Fitting a nanobody to a Bifidobacterium RelE/StbE toxin

This site posed a problem of mixed chemistry: a binder had to cover leucine, valine and tyrosine side chains while accommodating the arginines and acidic residues among them, as well as the polar backbone of a neighbouring strand. The target was a type II toxin-antitoxin system mRNA interferase toxin of the RelE/StbE family, from Bifidobacterium, and the binder was a 112-residue nanobody. Every structure and change in binding here was predicted rather than measured.

Target sequence: MGRMNLEVRASDEYLLDYRRLVRKHRDTAREIRRIVEEELSETGHVGDDLHPHVLGNSGGVYNGCMEFHAPGNDDVLVLYSPARPHRMVRLRRICTHAELSSGVFEREWPDD

Starting nanobody: EVQLVESGGGLVQAGGSLRLSCVASGITSSLHMLAWYRQPPGNERDWVATIQGSSTVYADSVKGRFTVSRDNAKNTLYLQMNSLEPEDTATYYCWDVYDLIWGQGTLVTVSS

Numbering runs sequentially along each chain, without an antibody scheme. In the starting model, CDR1 reached target V8, L15, Y18 and E37, while CDR2 lay against target strand residue A10 and helical residues D12, L15 and L16. CDR3 covered target Y18, R19, V22, R26 and R33, and the binder's framework W47 rested on target L16 and R19. Each trial edited the best design so far, called the parent sequence.

Trial 1. The edit was Y to W at position 98, in CDR3, where tyrosine lay against target Y18 and R33. The mutation severely compromised predicted affinity and was dropped. The variant could not be placed reliably on the target, so I can only suggest that the larger indole fitted poorly beside those two side chains.

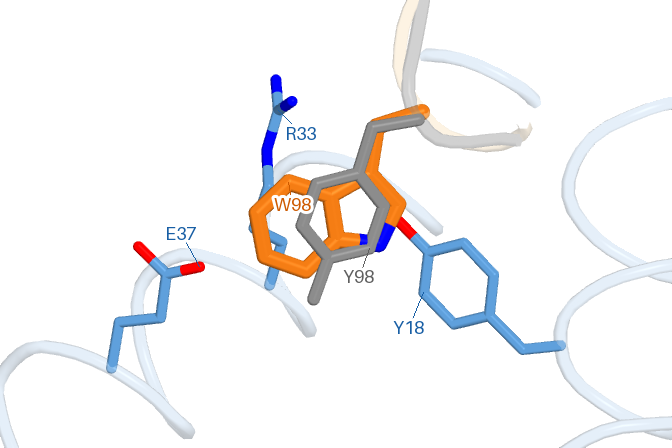
Y to W at position 98, overlaid on the parent's pose, with the old side chain gray, the new one orange, and target Y18, R33 and E37 blue. Dashes in these pictures mark polar contacts in a single prediction; a bond that most other predictions lack is treated as absent in the text.

Trial 2. S to E at position 55 changed a CDR2 serine that touched target A10 and hydrogen-bonded to its backbone. As I read the prediction, this was a large loss for binding, and serine stayed. No dependable bound arrangement emerged. Glutamate was probably too long for such a close approach to the strand, and its charge would be costly to bury.

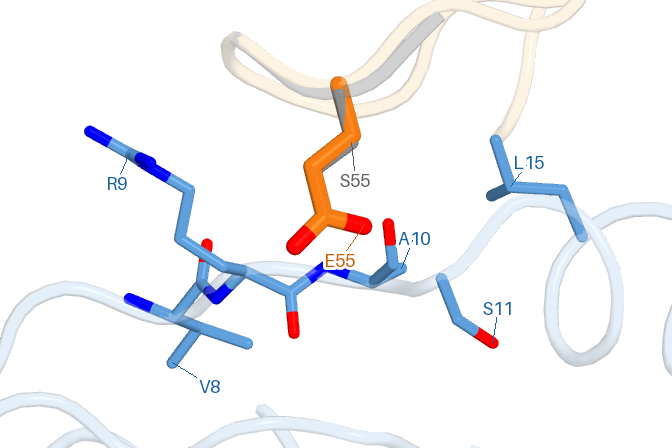
S to E at position 55, overlaid on the parent's pose near target R9, A10 and S11.

Trial 3. Y to S at position 98 removed the ring that met target Y18 and R33. Predicted affinity worsened, though less than with tryptophan, and the edit was discarded. The model again left the binder's placement uncertain. A small polar serine plausibly offered too little surface to the target's ring and arginine chain.

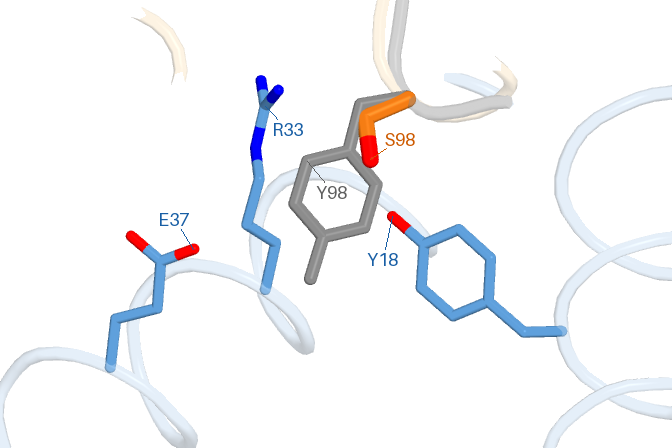
Y to S at position 98, overlaid on the parent's pose beside target Y18, R33 and E37.

Trial 4. V to L at position 97 lengthened a CDR3 side chain that rested on target Y18. Introducing it gave an improvement in predicted binding, and the variant became the parent sequence. Leucine kept the Y18 contact and also reached target R19, whose hydrocarbon stem can pack against nonpolar groups. That reach apparently outweighed the loss of a hydrogen bond from the backbone of binder D99 to target R26.

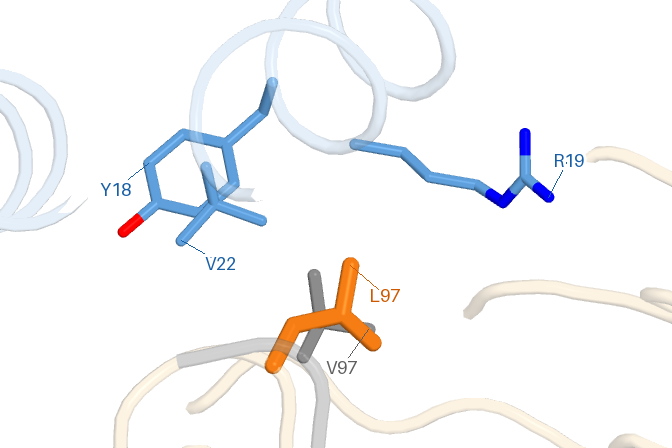
V to L at position 97, with target Y18, R19 and V22.

Trial 5. Three edits came together: T to S at position 50, S to E at position 55 and Y to F at position 98. In CDR2, T50 grazed target L15 and S55 bonded to the backbone of target A10, while binder Y98 met target Y18 and R33. The set fell far below the parent sequence in predicted binding and was dropped, with no trustworthy complex to inspect. Glutamate 55 was the natural suspect after trial 2, but the other edits were never tested alone.

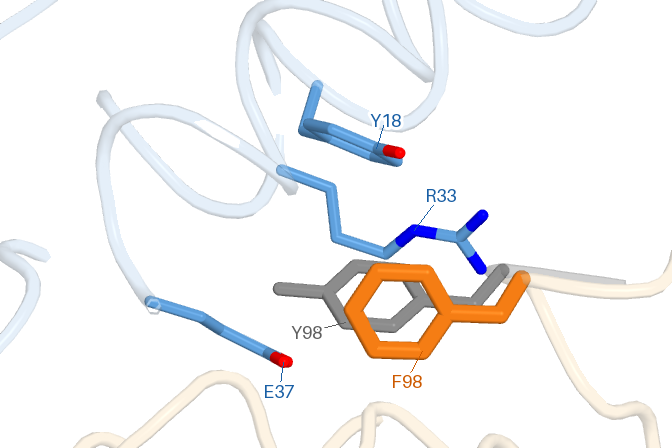
Y to F at position 98, overlaid on the parent's pose beside target Y18, R33 and E37.

Trial 6. Q to M at position 52 replaced a CDR2 glutamine that only skimmed target A10, Y14, L15 and L91. With this edit engineered in, the nanobody was predicted to be a far tighter partner, and it became the parent sequence. Methionine settled against target L15 and L91, bridging a helix and a strand. Its flexible nonpolar chain likely suited these leucines better than an amide needing hydrogen-bond partners. The gain came even though binder S29 lost its hydrogen bond to target E37.

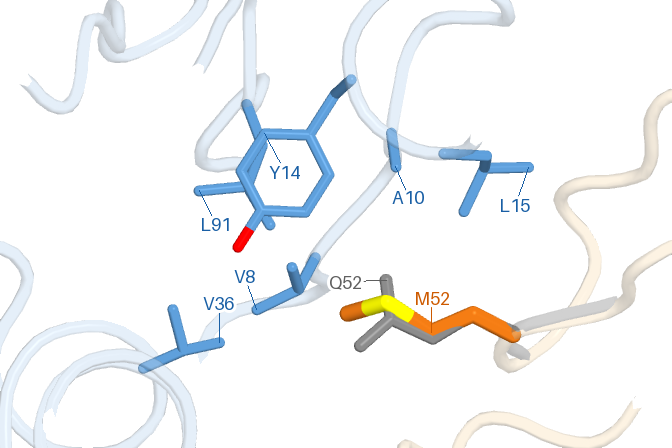
Q to M at position 52, with target A10, Y14, L15 and L91.

Trial 7. L to P at position 97 replaced the leucine lying on target Y18 and R19. The mutation badly compromised predicted affinity, so leucine stayed. Proline merely brushed target V22. Binder L31 also lost contact with target E37, binder M33 with target L15, and binder D99 gave up its salt bridge to target R33. Such widespread losses suggested that proline's constrained backbone had distorted CDR3 at this position and unsettled the neighbouring loop.

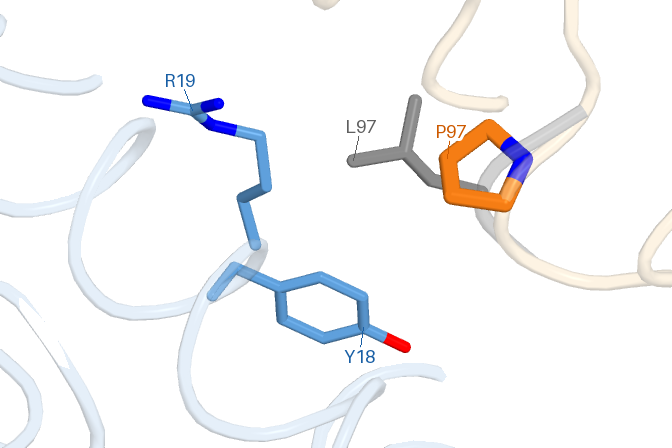
L to P at position 97, with target Y18 and R19.

Trial 8. T to P at position 56 altered a CDR2 residue in only glancing contact with target D12 and L15. The way I saw it, this was a predicted loss for binding, and it was not kept. Proline made the same faint contacts, but a hydrogen bond between binder S54 and target R9 disappeared. The cost was probably indirect, through the shape of the loop.

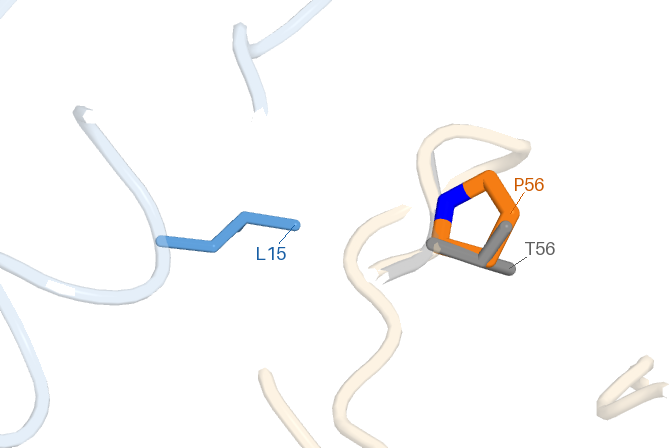
T to P at position 56, with target L15.

Trial 9. The edits were L to F at position 31, V to A at position 57 and Y to F at position 98, one in each CDR. The leucine had touched target V8 and E37, the valine target D12, L15 and L16, and the tyrosine target Y18 and R33. Computed affinity worsened sharply, and the parent sequence stood. With no reliable placement and three simultaneous changes, the blame could not be assigned.

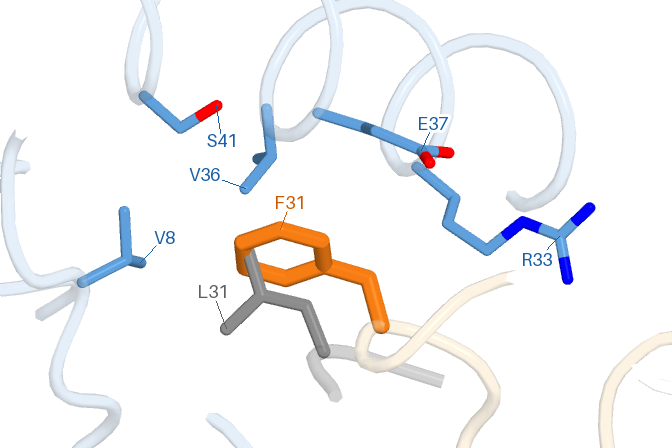
L to F at position 31, with target V8, V36, E37 and S41.

Trial 10. V to F at position 57 enlarged the CDR2 residue nestled against target D12, L15 and L16. Introducing it brought a steep decline in predicted binding, and valine was retained. The model found no convincing way to seat the variant. Valine already sat close to the helix, so there was probably no room for a phenyl ring.

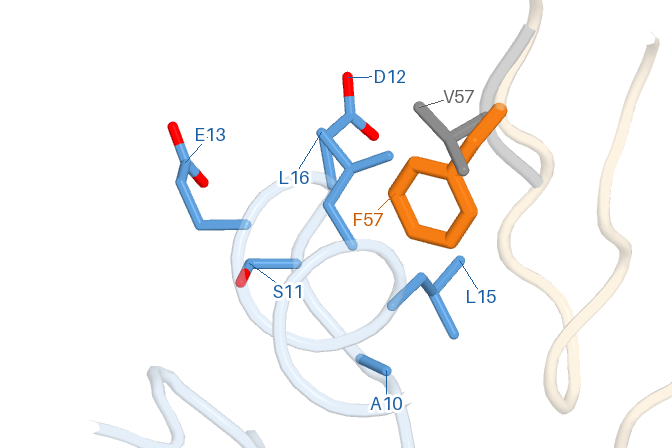
V to F at position 57, overlaid on the parent's pose beside target D12, L15 and L16.

Trial 11. V to F at position 57 was combined with two CDR3 edits, W to T at position 95 and L to I at position 100. The valine met target D12, L15 and L16, the tryptophan by now had no consistent partner, and the leucine lay on target V22 and R26. In predicted binding the set greatly underperformed the parent sequence and was discarded. Its bound geometry was unresolved, but phenylalanine 57 could have been enough to explain the result, given trial 10.

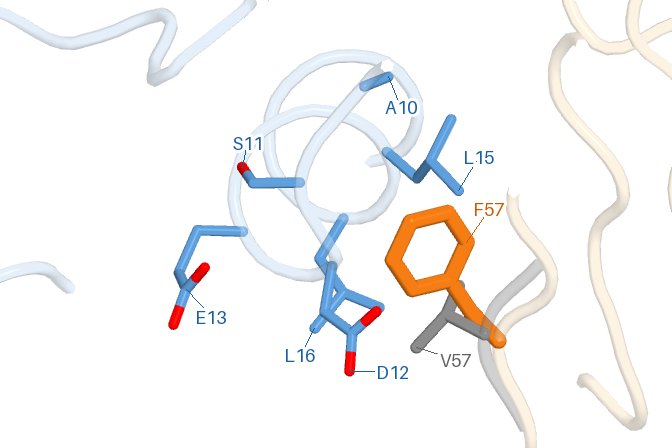
V to F at position 57 in the triple variant, overlaid on the parent's pose near target D12, L15 and L16.

Trial 12. S to V at position 55 removed the hydroxyl from the serine bonded to the backbone of target A10. With valine built in, the nanobody was modelled as a far looser partner, and serine stayed. No credible complex formed in the model. Since charged and nonpolar replacements had both failed, the position probably depended on serine's small size, its hydrogen bond, or both.

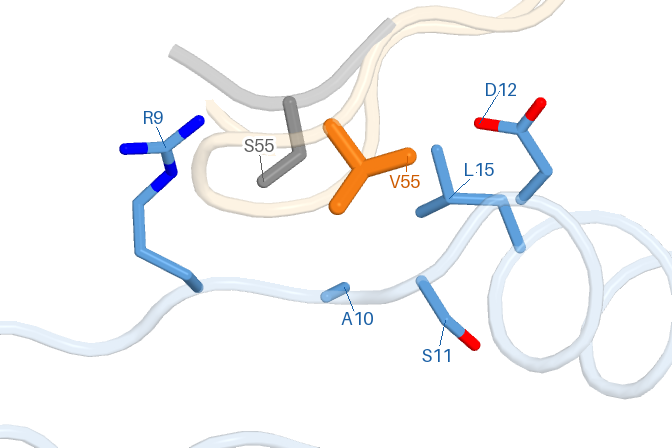
S to V at position 55, overlaid on the parent's pose near target R9, A10 and S11.

Trial 13. L to I at position 100 moved the branch point of the side chain touching target V22 and R26. The mutation compromised predicted affinity and was dropped. Isoleucine kept both partners, but binder L97 no longer lay against target Y18. Branching nearer the backbone may have nudged the rest of CDR3.

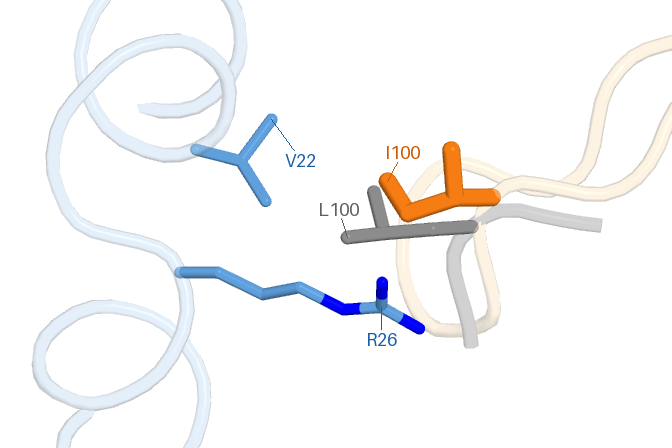
L to I at position 100, with target V22 and R26.

Trial 14. S to N at position 29 changed a CDR1 serine that now scarcely reached target E37. To my eye, the prediction was a non-event for binding, and the parent sequence stood. Asparagine made fuller contact with that glutamate, while binder L31 lost it and binder L97 lost target Y18. The changes seemed roughly to cancel.

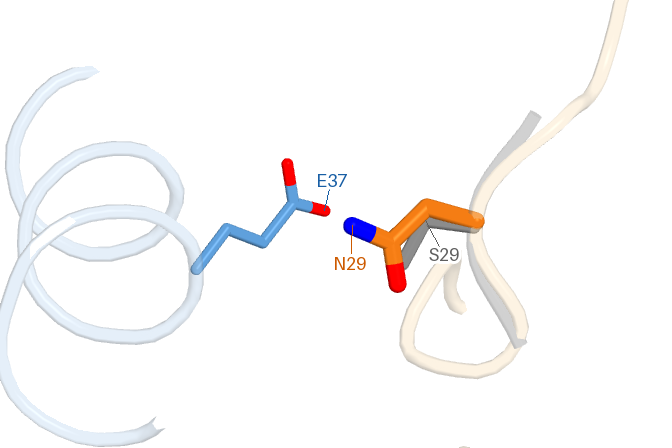
S to N at position 29, with target E37.

Trial 15. T to V at position 56 swapped a hydroxyl for a methyl on the residue grazing target D12 and L15. Predicted affinity was about maintained, and the edit was not carried forward. Valine touched the same residues just as lightly. The hydroxyl thus looked dispensable, which supported a backbone explanation for the proline result in trial 8.

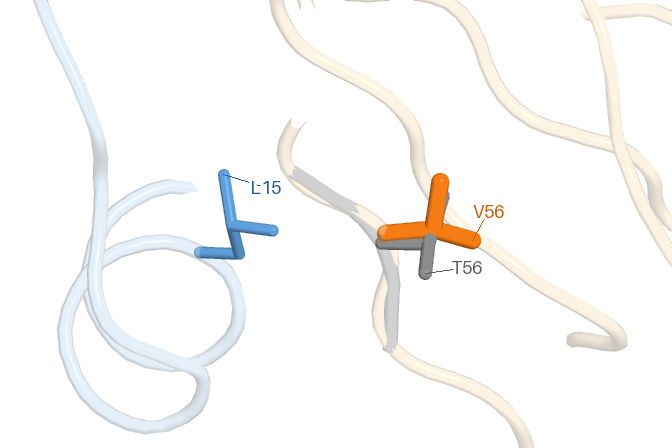
T to V at position 56, with target L15.

Trial 16. L to I at position 31 reshaped the CDR1 side chain resting on target V8 and E37. Introducing it produced no real shift in predicted binding, so leucine remained. Isoleucine, with similar size and chemistry, held both contacts. Binder S29 regained its hydrogen bond to target E37 and binder T50 closed onto target L15, but the contacts did not explain why these additions brought no benefit.

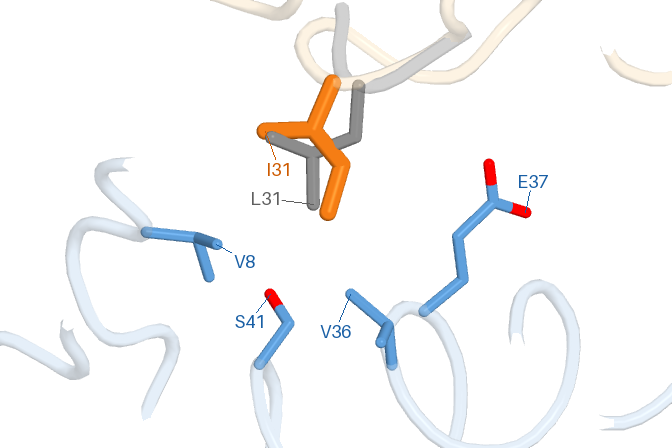
L to I at position 31, with target V8, V36, E37 and S41.

Trial 17. Y to R at position 98 put a positive charge where tyrosine had met target Y18 and R33. The variant stood far below the parent sequence in predicted binding and was rejected. The nanobody adopted a different pose, with the arginine against target H45 and joined to it by a backbone hydrogen bond. Repulsion from target R33 may have disfavored the original arrangement.

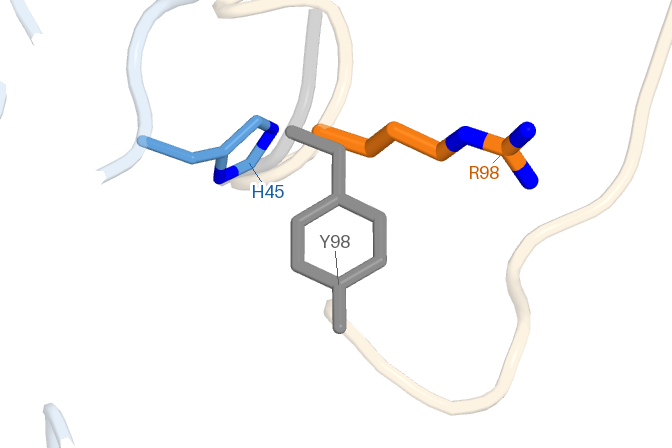
Y to R at position 98 beside target H45, with the parent binder overlaid on the variant's pose.

Trial 18. The edits were L to Y at position 31, L to V at position 97 and Y to P at position 98. The old residues had touched, respectively, target V8 and E37, target Y18 and R19, and target Y18 and R33. With all three engineered in, the nanobody was predicted to be a tighter partner and became the parent sequence. Binder Y31 hydrogen-bonded to the backbone of target V8 and lay against target V8 and S41. Valine kept only target Y18, while proline retained both of the old tyrosine's partners, so an aromatic ring was not essential there. Binder S29 and H32 gained contact with target E37, the histidine with a hydrogen bond, and binder D99 lost its salt bridge to target R33. Better anchoring of CDR1 and a stiffer CDR3 were both plausible, but no single edit could take the credit.

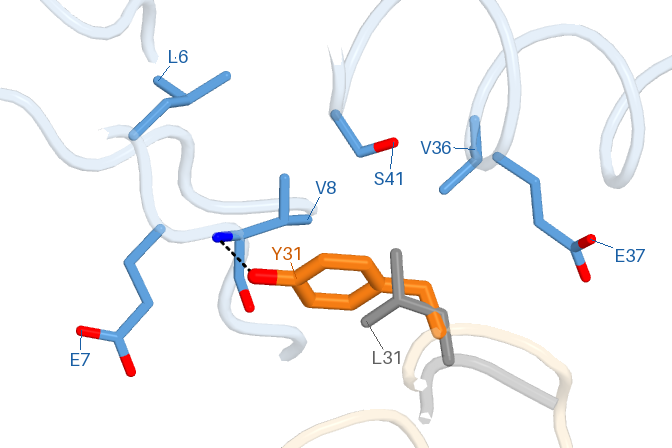
L to Y at position 31, with target V8, E37 and S41.

Trial 19. This trial combined Y to F at position 31, H to Y at position 32 and L to F at position 100. The tyrosine had bonded to target V8 and touched target S41, the histidine had bonded to target E37 and touched target R33, and the leucine had covered target V22 and R26. The mutations heavily compromised predicted affinity and were dropped. Binder F31 touched target V8, V36, E37 and S41 without the backbone bond, binder Y32 kept only target R33, and binder F100 only target V22. Binder S54 also lost a hydrogen bond to target E7. A hydrogen bond from binder S29 to target E37 and a salt bridge from binder D96 to target R33 appeared but did not compensate. The lost hydrogen bonds may have mattered most, though the edits were not separated.

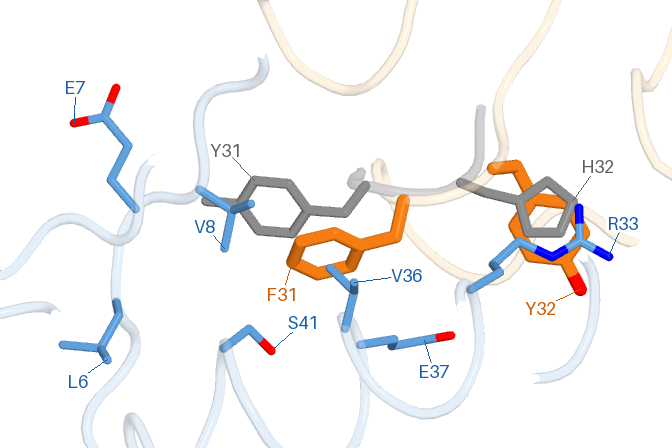
Y to F at position 31 and H to Y at position 32, with target V8, R33, E37 and S41.

The best design was the one from trial 18, with a confidently modelled interface and far better predicted binding than the start. It carried Y31, M52 and P98, with position 97 back at its original valine.

Final nanobody: EVQLVESGGGLVQAGGSLRLSCVASGITSSYHMLAWYRQPPGNERDWVATIMGSSTVYADSVKGRFTVSRDNAKNTLYLQMNSLEPEDTATYYCWDVPDLIWGQGTLVTVSS

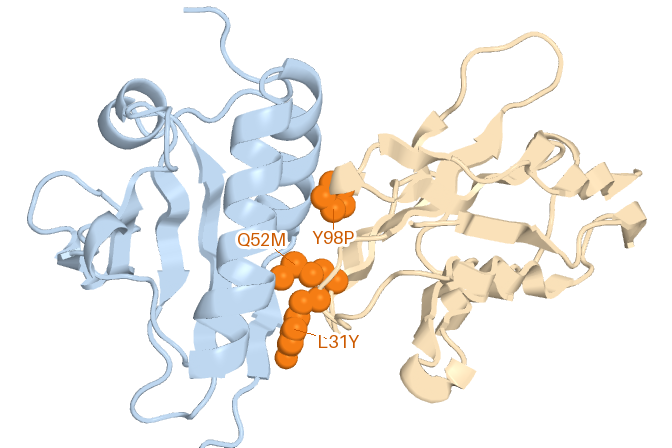
The final complex, with the target pale blue, the binder pale orange and the side chains that differ from the start as orange spheres.

Overall, the predictions favored nonpolar packing on the target's helices together with well-placed hydrogen bonds along its strand. The clearest single gain was a flexible hydrophobe, methionine, at binder position 52 against target L15 and L91. Along the strand, the favored design used hydroxyl-bearing residues: binder Y31 at the backbone of target V8, binder S55 at that of target A10, and binder S54 at target E7 and R9. Binder H32 added a bond to target E37, though support for it and for Y31 came only from combined edits.

On the helices, the predictions favored compact valine at binder position 57 and leucine at 100, alongside the unedited binder M33 and W47. Facing target Y18, binder position 97 suited an aliphatic residue, with leucine ahead of valine as a single edit, and position 98 accepted tyrosine or, with its companion edits, proline. Binder positions 29 and 56 tolerated conservative changes. The predictions argued against glutamate or valine at 55, phenylalanine at 57, proline at 56 or 97, isoleucine at 100, and tryptophan, serine or arginine at 98.